# Nanobody variants against flagellar protein FlaF

The target was flagellar protein FlaF from Hyphomicrobiales.

Target sequence: MYQNRYEEIVESSSKTERENEGLALDRSIEMMEKAQETGMASPEAIEAQFFINRLWMFFLEDLSSPTNALPEQIRADVISIGIWILREVEQIRQGQSADFLGVIEVSRAIREGLR

Starting nanobody: EVQLVESGGGLVQPGGSLRLSCAASGRIPGLLAMAWYRQAPGKGRELVAGILLGVKTYYADSVKGRFTISRDNAKNTLYLQMNSLRPEDTAVYYCAAQSVARAPSFSWAPSSMHYWGQGTLVTVSS

Predicted starting complex, target first:
């Protein structure tokens, strides 16, 4: 349900786009925090991994678009961070990283920068 | 290879202030975090203050309320404003940076930092 509405909202405006991106980051942080409580093998951790993967794949497509309004250097840095987040989530899925704590802190910093 | 160069250290009386600067010779690709560490004689390097993505700041409990970390992106310069200095703040202060290209997980551990300056000495003494 939210997938279709999220895509519609993202097409509407630059200010609304930032608000929607911020809300999606907030949700990813909430899901990861819940997963830390329920355990890394829990259904909540699996849901968080899928949500984060889809979210950052979407962000990376948007950041790669020639119509993206962010300065080139900021775009390159956020792309690099997004790739790292996807790799870290994969490491968590494979049991080679112990928790979401690093991804949570980085996501919070990105969220603060969107304001 | 990007180099970090610290400046602003020196001798200061207790209660005094110093401002440390760390100039980067160029842009660090994928810069995740920058930080100030210090090393007192006979001790390991410890985090003093850090800044994540140029936005979120972190402070050691011993320096909260006295020290302020900031970054000037235009000048590629990291700062540490140190107020109300105490003799226990005496140490060599190091600038450090972490890039996402090299870290498997984010951490403030010194071993997670990929770029280090040469250090600047701060002495707080009567």
């Amino acid at each position: 349900m939210y997938q279709n509405r999220y895509e519609e909202i993202v097409e509407s405006s630059s200010k609304t786009e930032r608000e929607n991106e911020g809300l999606a980051l907030d949700r990813s942080i909430e899901m990861m925090e819940k997963a830390q409580e329920t355990g890394m093998a829990s259904p909540e951790a699996i849901e968080a991994q899928f949500f984060i993967n889809r979210l950052w794949m979407f962000f990376l497509e948007d950041l790669s678009s020639p119509t993206n309004a962010l300065p080139e250097q900021i775009r390159a840095d956020v792309i690099s961070i997004g790739i790292w987040i996807l790799r870290e989530v994969e490491q968590i899925r494979q049991g080679q990283s112990a928790d979401f704590l690093g991804v949570i802190e980085v996501s919070r910093a990105i969220r603060e920068g969107l304001r | 290879e990007v180099q970090l160069v610290e400046s602003g250290g020196g001798l200061v009386q207790p209660g005094g202030s110093l401002r440390l600067s760390c100039a980067a010779s160029g842009r660090i690709p994928g810069l995740l975090a920058m930080a100030w560490y210090r090393q007192a004689p006979g001790k390991g390097r410890e985090l003093v203050a850090g800044i994540l993505l140029g936005v979120k700041t972190y402070y050691a409990d011993s320096v909260k309320g006295r020290f302020t970390i900031s970054r000037d992106n235009a000048k590629n310069t990291l700062y540490l404003q140190m107020n109300s200095l105490r003799p226990e703040d005496t140490a060599v202060y190091y600038c450090a940076a972490q890039s996402v290209a090299r870290a498997p997980s984010f951490s403030w551990a010194p071993s997670s930092m990929h770029y280090w300056g040469q250090g600047t000495l701060v002495t707080v003494s009567s």

Every structure and outcome here reflects how a prediction model saw the interface, and none was measured in a laboratory.

## Round 1: Lys56 to Arg

Mutating the nanobody's Lys56 (numbered sequentially along the chain) to Arg in CDR2 was predicted to strengthen binding. Lysine had formed a salt bridge with target Glu105 and rested on Ala109. Arginine kept these contacts, bridged to Glu112 and lay against Arg108. Its broad guanidinium group probably spanned the target's glutamates well enough to offset the like charge of Arg108. This variant became the incumbent, the design to build on and compare against.

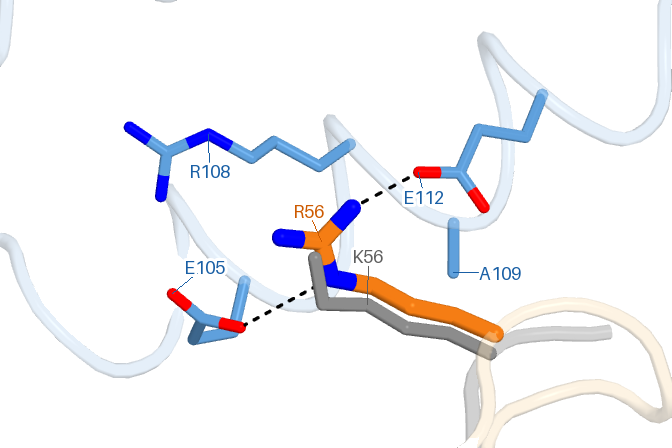
Lys56 to Arg, with the old side chain gray, the new one orange, and target Glu105, Arg108, Ala109 and Glu112 blue. Each close-up shows one of several predicted models, with close polar atoms joined by dashes; the text goes by what most predictions agree on, which may be fewer bonds.

## Round 2: Tyr58 to Leu and Phe106 to Met

Together, Tyr58 to Leu in CDR2 and Phe106 to Met in CDR3 were predicted to weaken binding. Target Glu105 lost its hydrogen bond from Tyr58, its contact with Phe106 and its salt bridge with Arg56. Met106 settled against target Trp84 and Val106, and binder Trp108 gained a hydrogen bond to Glu105, apparently without making up the loss.

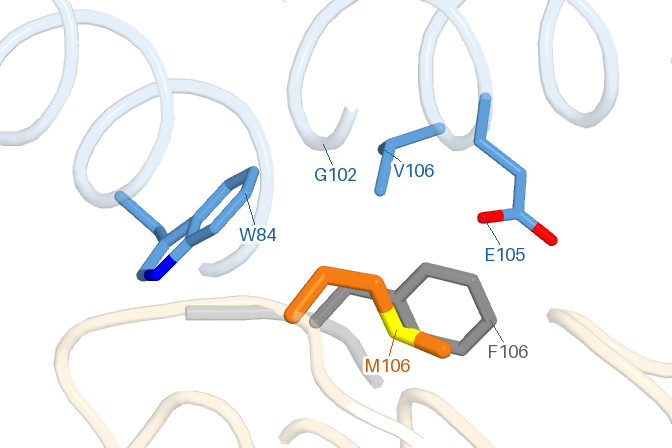
Phe106 to Met beside target Trp84, Gly102, Glu105 and Val106.

## Round 3: Leu53 to Ile and Pro104 to Ile

Pairing Leu53 to Ile in CDR2 with Pro104 to Ile in CDR3 left predicted binding about the same, and the incumbent stayed. Ile53 covered target Ile81, Ala109 and Ile110 as leucine had, suggesting that this nonpolar patch accepted either shape. Position 104 still only grazed target Trp84 and Glu88.

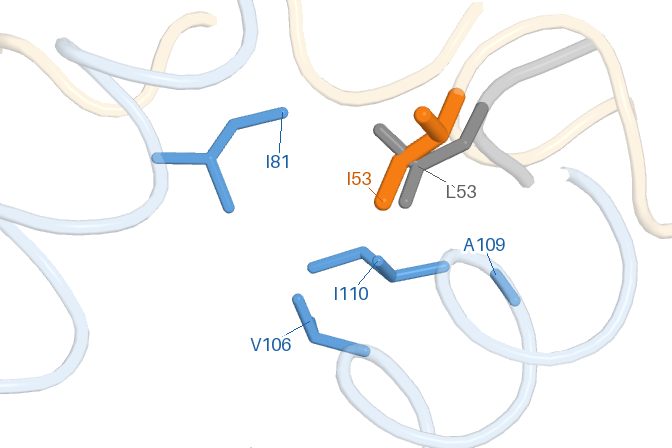
Leu53 to Ile with target Ile81, Val106, Ala109 and Ile110.

## Round 4: Leu53 to Asn

Leu53 to Asn was predicted to weaken binding greatly. The nanobody could no longer be placed reliably, so its new contacts were unknown. Asparagine is near leucine in size, but its amide would probably find few hydrogen-bonding partners among target Ile81, Ala109 and Ile110.

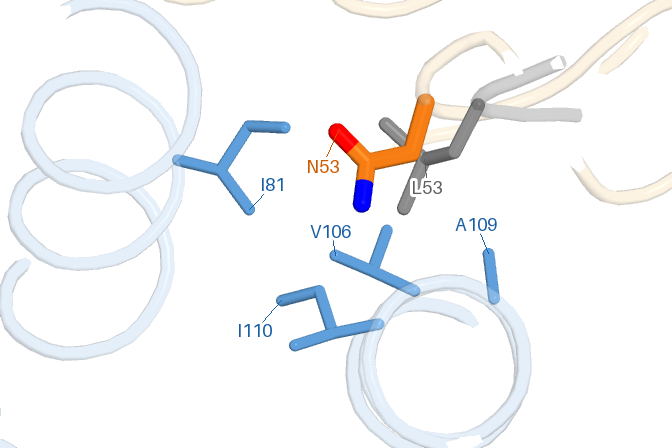
Leu53 to Asn with target Ile81, Val106, Ala109 and Ile110.

## Round 5: Val55 to Leu

With Val55 to Leu in CDR2, predicted binding weakened. Valine had sat against target Glu112 and Gly113, whereas leucine only brushed those residues and Ala109. The compact, beta-branched side chain seemed to fit this stretch of helix better than the longer one.

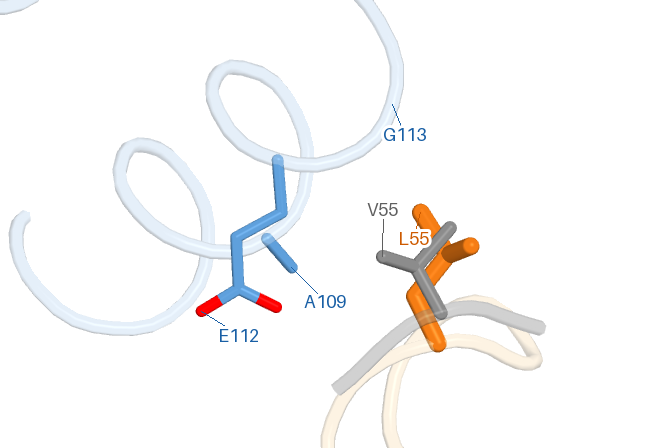
Val55 to Leu near target Ala109, Glu112 and Gly113.

## Round 6: Tyr58 to His

Changing Tyr58 to His was predicted to weaken binding. The hydrogen bond to target Glu105 disappeared, the nanobody shifted, and its Arg56 drew away from target Glu105 and Arg108. The Arg56 bridge to Glu105 had also broken in round 2, so the long reach of tyrosine's hydroxyl may have held the glutamate in position.

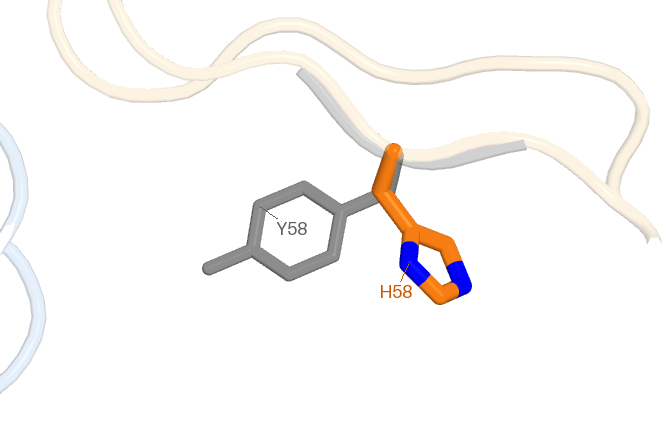
Tyr58 to His, with the old binder superimposed on the new pose.

## Round 7: Arg27 to Ala and Leu52 to Tyr

Arg27 to Ala in CDR1, combined with Leu52 to Tyr in CDR2, sharply weakened predicted binding. No dependable pose emerged. Alanine could not reproduce arginine's salt bridge with target Asp77, and tyrosine may have been too bulky for leucine's place against target Glu105, Val106 and Ala109. Either mutation could have been responsible.

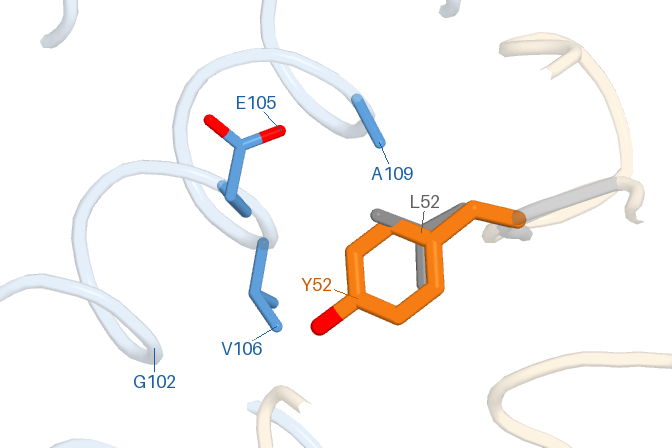
Leu52 to Tyr, overlaid on the earlier pose, with target Gly102, Glu105, Val106 and Ala109.

## Round 8: Ala101 to Gln and Arg102 to Tyr

The CDR3 mutations Ala101 to Gln and Arg102 to Tyr were predicted to strengthen binding, and both entered the incumbent. Neither position touched the target consistently before or after, so contacts did not explain the gain. An effect on loop shape or charge was possible, but the mutations were never tested separately.

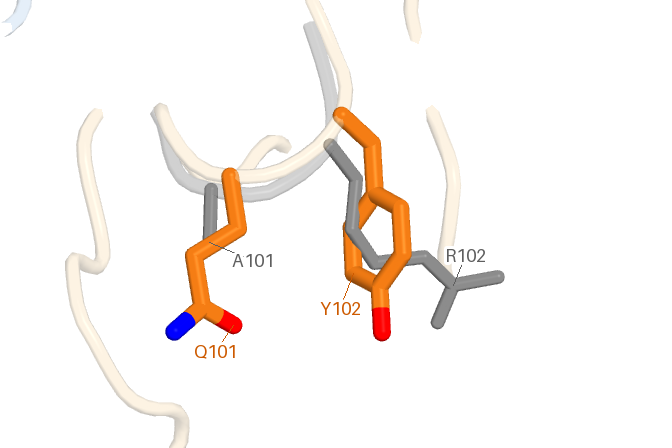
Ala101 to Gln and Arg102 to Tyr in the nanobody.

## Round 9: Arg27 to Asn

Predicted binding weakened when Arg27 was mutated to Asn. Arginine had lain against target Gln73 and paired with Asp77, while the shorter, neutral asparagine made no lasting contact. Binder Arg56 also lost its packing against target Glu112. Length and positive charge both probably mattered at position 27.

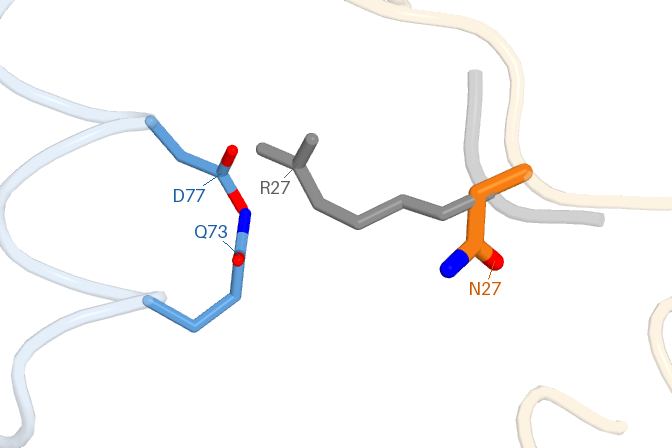
Arg27 to Asn with target Gln73 and Asp77.

## Round 10: Gly30 to Lys and Pro104 to Met

Gly30 to Lys in CDR1 and Pro104 to Met made little difference to predicted binding and were not kept. Lys30 formed a salt bridge with target Asp77, but binder Arg27 let go of Asp77 and Gln73, which looked like an even trade. Met104 lacked the backbone hydrogen bond that proline made to target Trp84 in this incumbent, and binder Leu32 moved from target Val106 to Trp84.

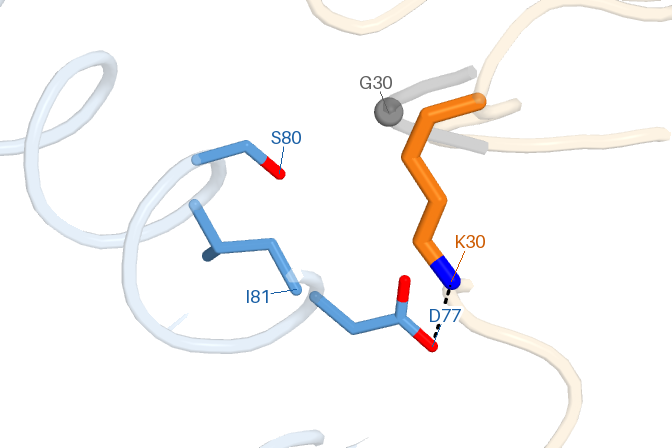
Gly30 to Lys beside target Asp77, Ser80 and Ile81.

## Round 11: Arg56 to Tyr and Val100 to Ser

A variant carrying Arg56 to Tyr and, in CDR3, Val100 to Ser was predicted to bind far more weakly. Its placement was uncertain. Tyrosine lacked the charge to pair with target Glu105 and Glu112, and serine offered less nonpolar surface where valine had met target Ser80 and Trp84. Both losses plausibly contributed.

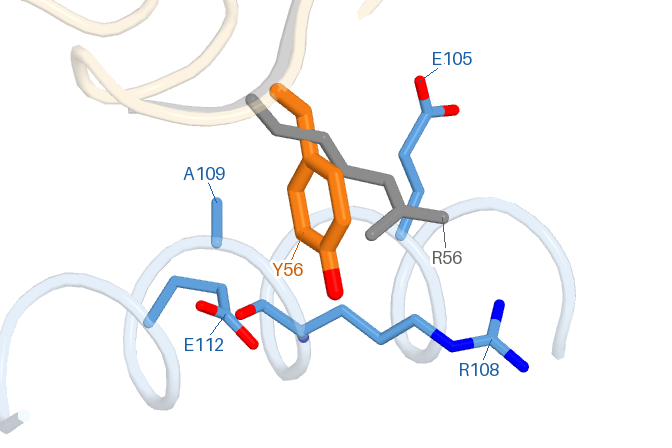
Arg56 to Tyr with target Glu105, Arg108, Ala109 and Glu112.

## Round 12: Phe106 to Ser

Phe106 to Ser was predicted to leave binding essentially unchanged, so the incumbent stood. The ring had covered target Trp84, Gly102, Glu105 and Val106, whereas serine hydrogen-bonded to Glu105 through backbone and side chain in a shifted pose. Binder Gly30 gained a backbone hydrogen bond to target Ser80, Leu32 moved from target Val106 to Ala109, and Leu52 reached target Glu112, while Arg27 lost its contacts. The rearrangement seemingly compensated for the missing ring.

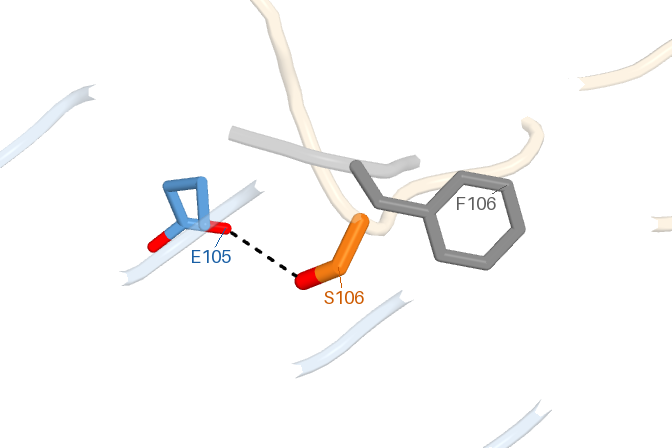
Phe106 to Ser with target Glu105, the old binder superimposed on the new pose.

## Round 13: Gly30 to Ile and Trp108 to Val

Combining Gly30 to Ile with Trp108 to Val in CDR3 was predicted to weaken binding severely. The complex had no trustworthy pose. Gly30 had only skimmed target Asp77 and Ser80, and binder Trp108 had made no stable target contact, so lost contacts explained little. Isoleucine may have crowded the target helix, or tryptophan may have supported CDR3.

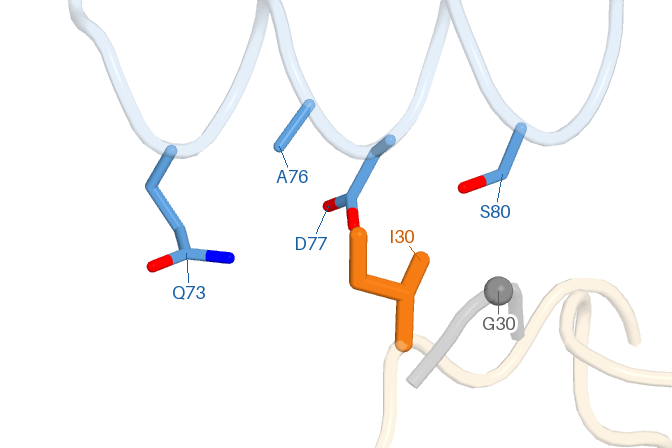
Gly30 to Ile, overlaid on the earlier pose, with target Gln73, Ala76, Asp77 and Ser80.

## Round 14: Pro104 to Ser

Pro104 to Ser strengthened predicted binding and was carried forward. Serine kept the backbone hydrogen bond to target Trp84, while binder Ala103 lost its own, so the contacts did not account for the improvement. A small polar residue may have suited the loop, since isoleucine and methionine had brought no gain, although each came with another mutation.

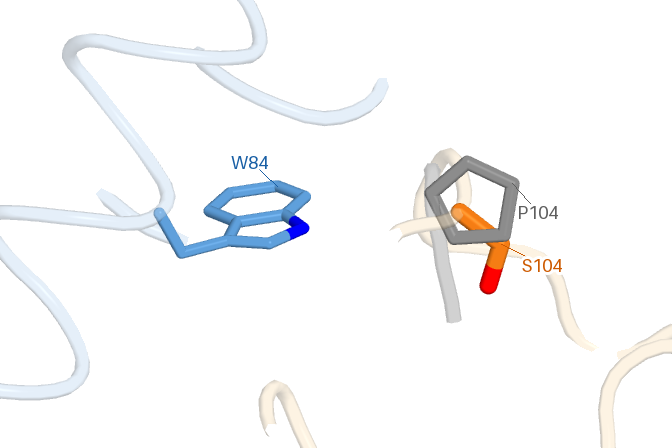
Pro104 to Ser beside target Trp84.

## Round 15: Phe106 to Met

On its own, Phe106 to Met was predicted to weaken binding greatly. Methionine still lay against target Trp84, Gly102 and Val106 but no longer reached Glu105. Serine had engaged Glu105 and been tolerated in the previous incumbent, so that contact may have mattered more than hydrophobicity alone.

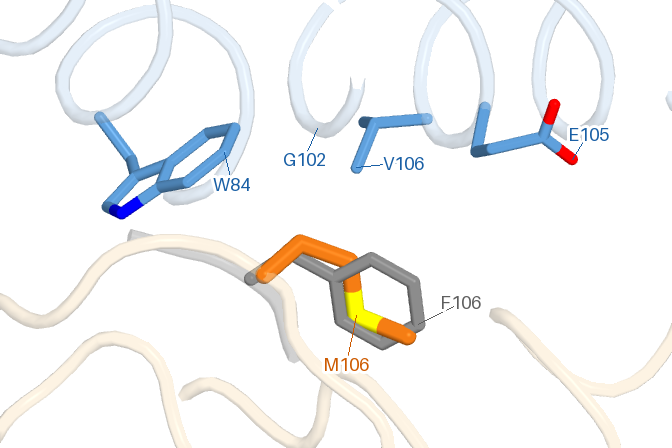
Phe106 to Met with target Trp84, Gly102, Glu105 and Val106.

## Round 16: Gly30 to Asp

Much weaker binding was predicted for Gly30 to Asp. Glycine had lightly touched target Ser80, and aspartate found no regular partner. Binder Pro29 came to rest on target Asp77, but Arg27 lost its bridge to that residue, and Val100 and Phe106 lost target Ile81 and Val106, respectively. Repulsion from Asp77 was a likely cause, consistent with the tolerance of lysine in round 10.

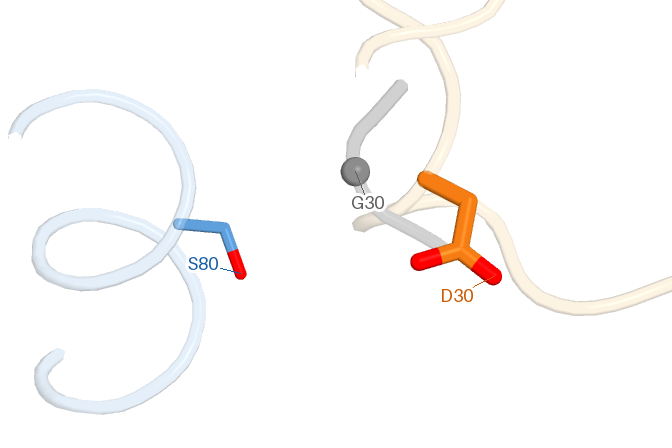
Gly30 to Asp near target Ser80.

## Round 17: Val55 to Gly

Mutating Val55 to Gly was predicted to weaken binding drastically. No credible pose was found. Removing the side chain presumably sacrificed the contact with target Glu112 and loosened CDR2. Alongside round 5, this suggested a narrow size preference.

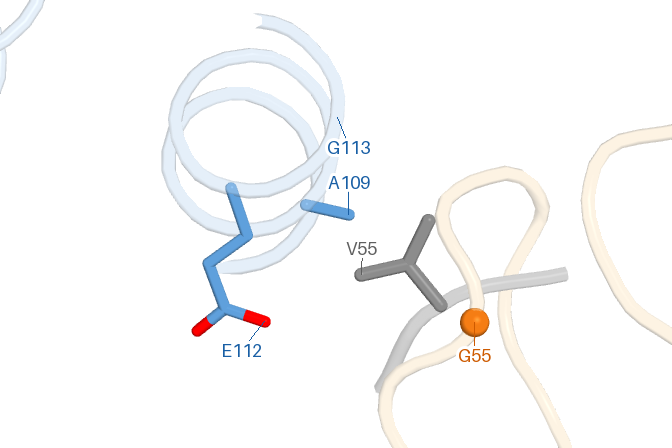
Val55 to Gly, overlaid on the earlier pose, with target Ala109, Glu112 and Gly113.

## Round 18: Phe106 to Asn

Phe106 to Asn weakened predicted binding by a wide margin. The nanobody's position was unresolved. Asparagine probably could neither replace the ring against target Trp84, Gly102, Glu105 and Val106 nor adopt the arrangement open to the smaller serine.

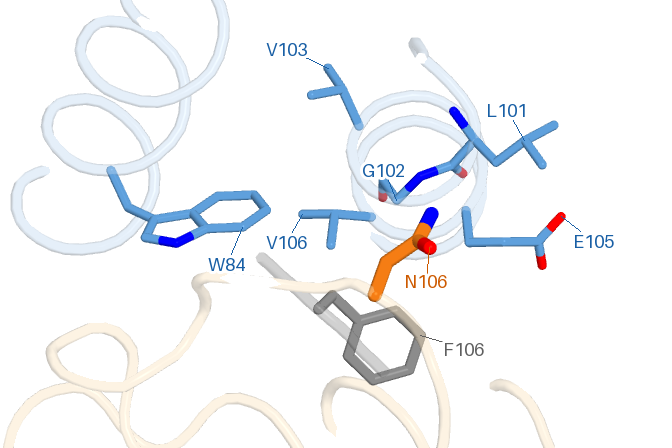
Phe106 to Asn, overlaid on the earlier pose, with target residues including Trp84, Gly102, Glu105 and Val106.

## The final design

The best design was the round 14 variant, carrying Lys56 to Arg, Ala101 to Gln, Arg102 to Tyr and Pro104 to Ser. It was predicted to bind far more strongly than the start, with moderate confidence in the modelled interface.

Final sequence: EVQLVESGGGLVQPGGSLRLSCAASGRIPGLLAMAWYRQAPGKGRELVAGILLGVRTYYADSVKGRFTISRDNAKNTLYLQMNSLRPEDTAVYYCAAQSVQYASSFSWAPSSMHYWGQGTLVTVSS

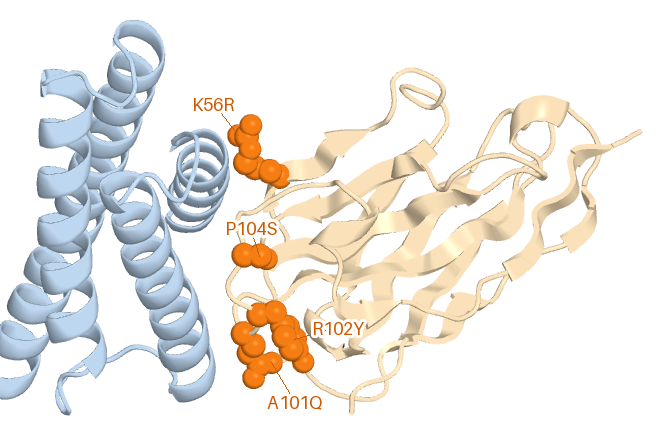
The final complex, with the target pale blue, the binder pale orange and side chains that differ from the start as orange spheres.

## What the predictions favored against FlaF

On this largely helical site, the predictions favored nonpolar packing bordered by polar contacts to acidic residues. Binder Leu32, Leu52 and Leu53 covered the patch formed by target Ile81, Val106, Ala109 and Ile110, with isoleucine also tolerated at 53. Valine suited position 55, and Val100 and Phe106 lay against target Trp84.

Target Glu105 appeared central, engaged by binder Arg56, Tyr58 and Phe106. Arg56 also reached target Glu112, Arg27 paired with target Asp77, and Ser105 hydrogen-bonded to target Glu88. In CDR3, Ser104 and the Gln101 and Tyr102 pair were preferred for reasons the contacts did not reveal.

The predictions disfavored a polar amide at binder position 53, leucine or glycine at 55, an acid at 30, and the loss of Arg27 or Tyr58. At 106, methionine and asparagine fared poorly, and serine matched phenylalanine only with a shifted pose.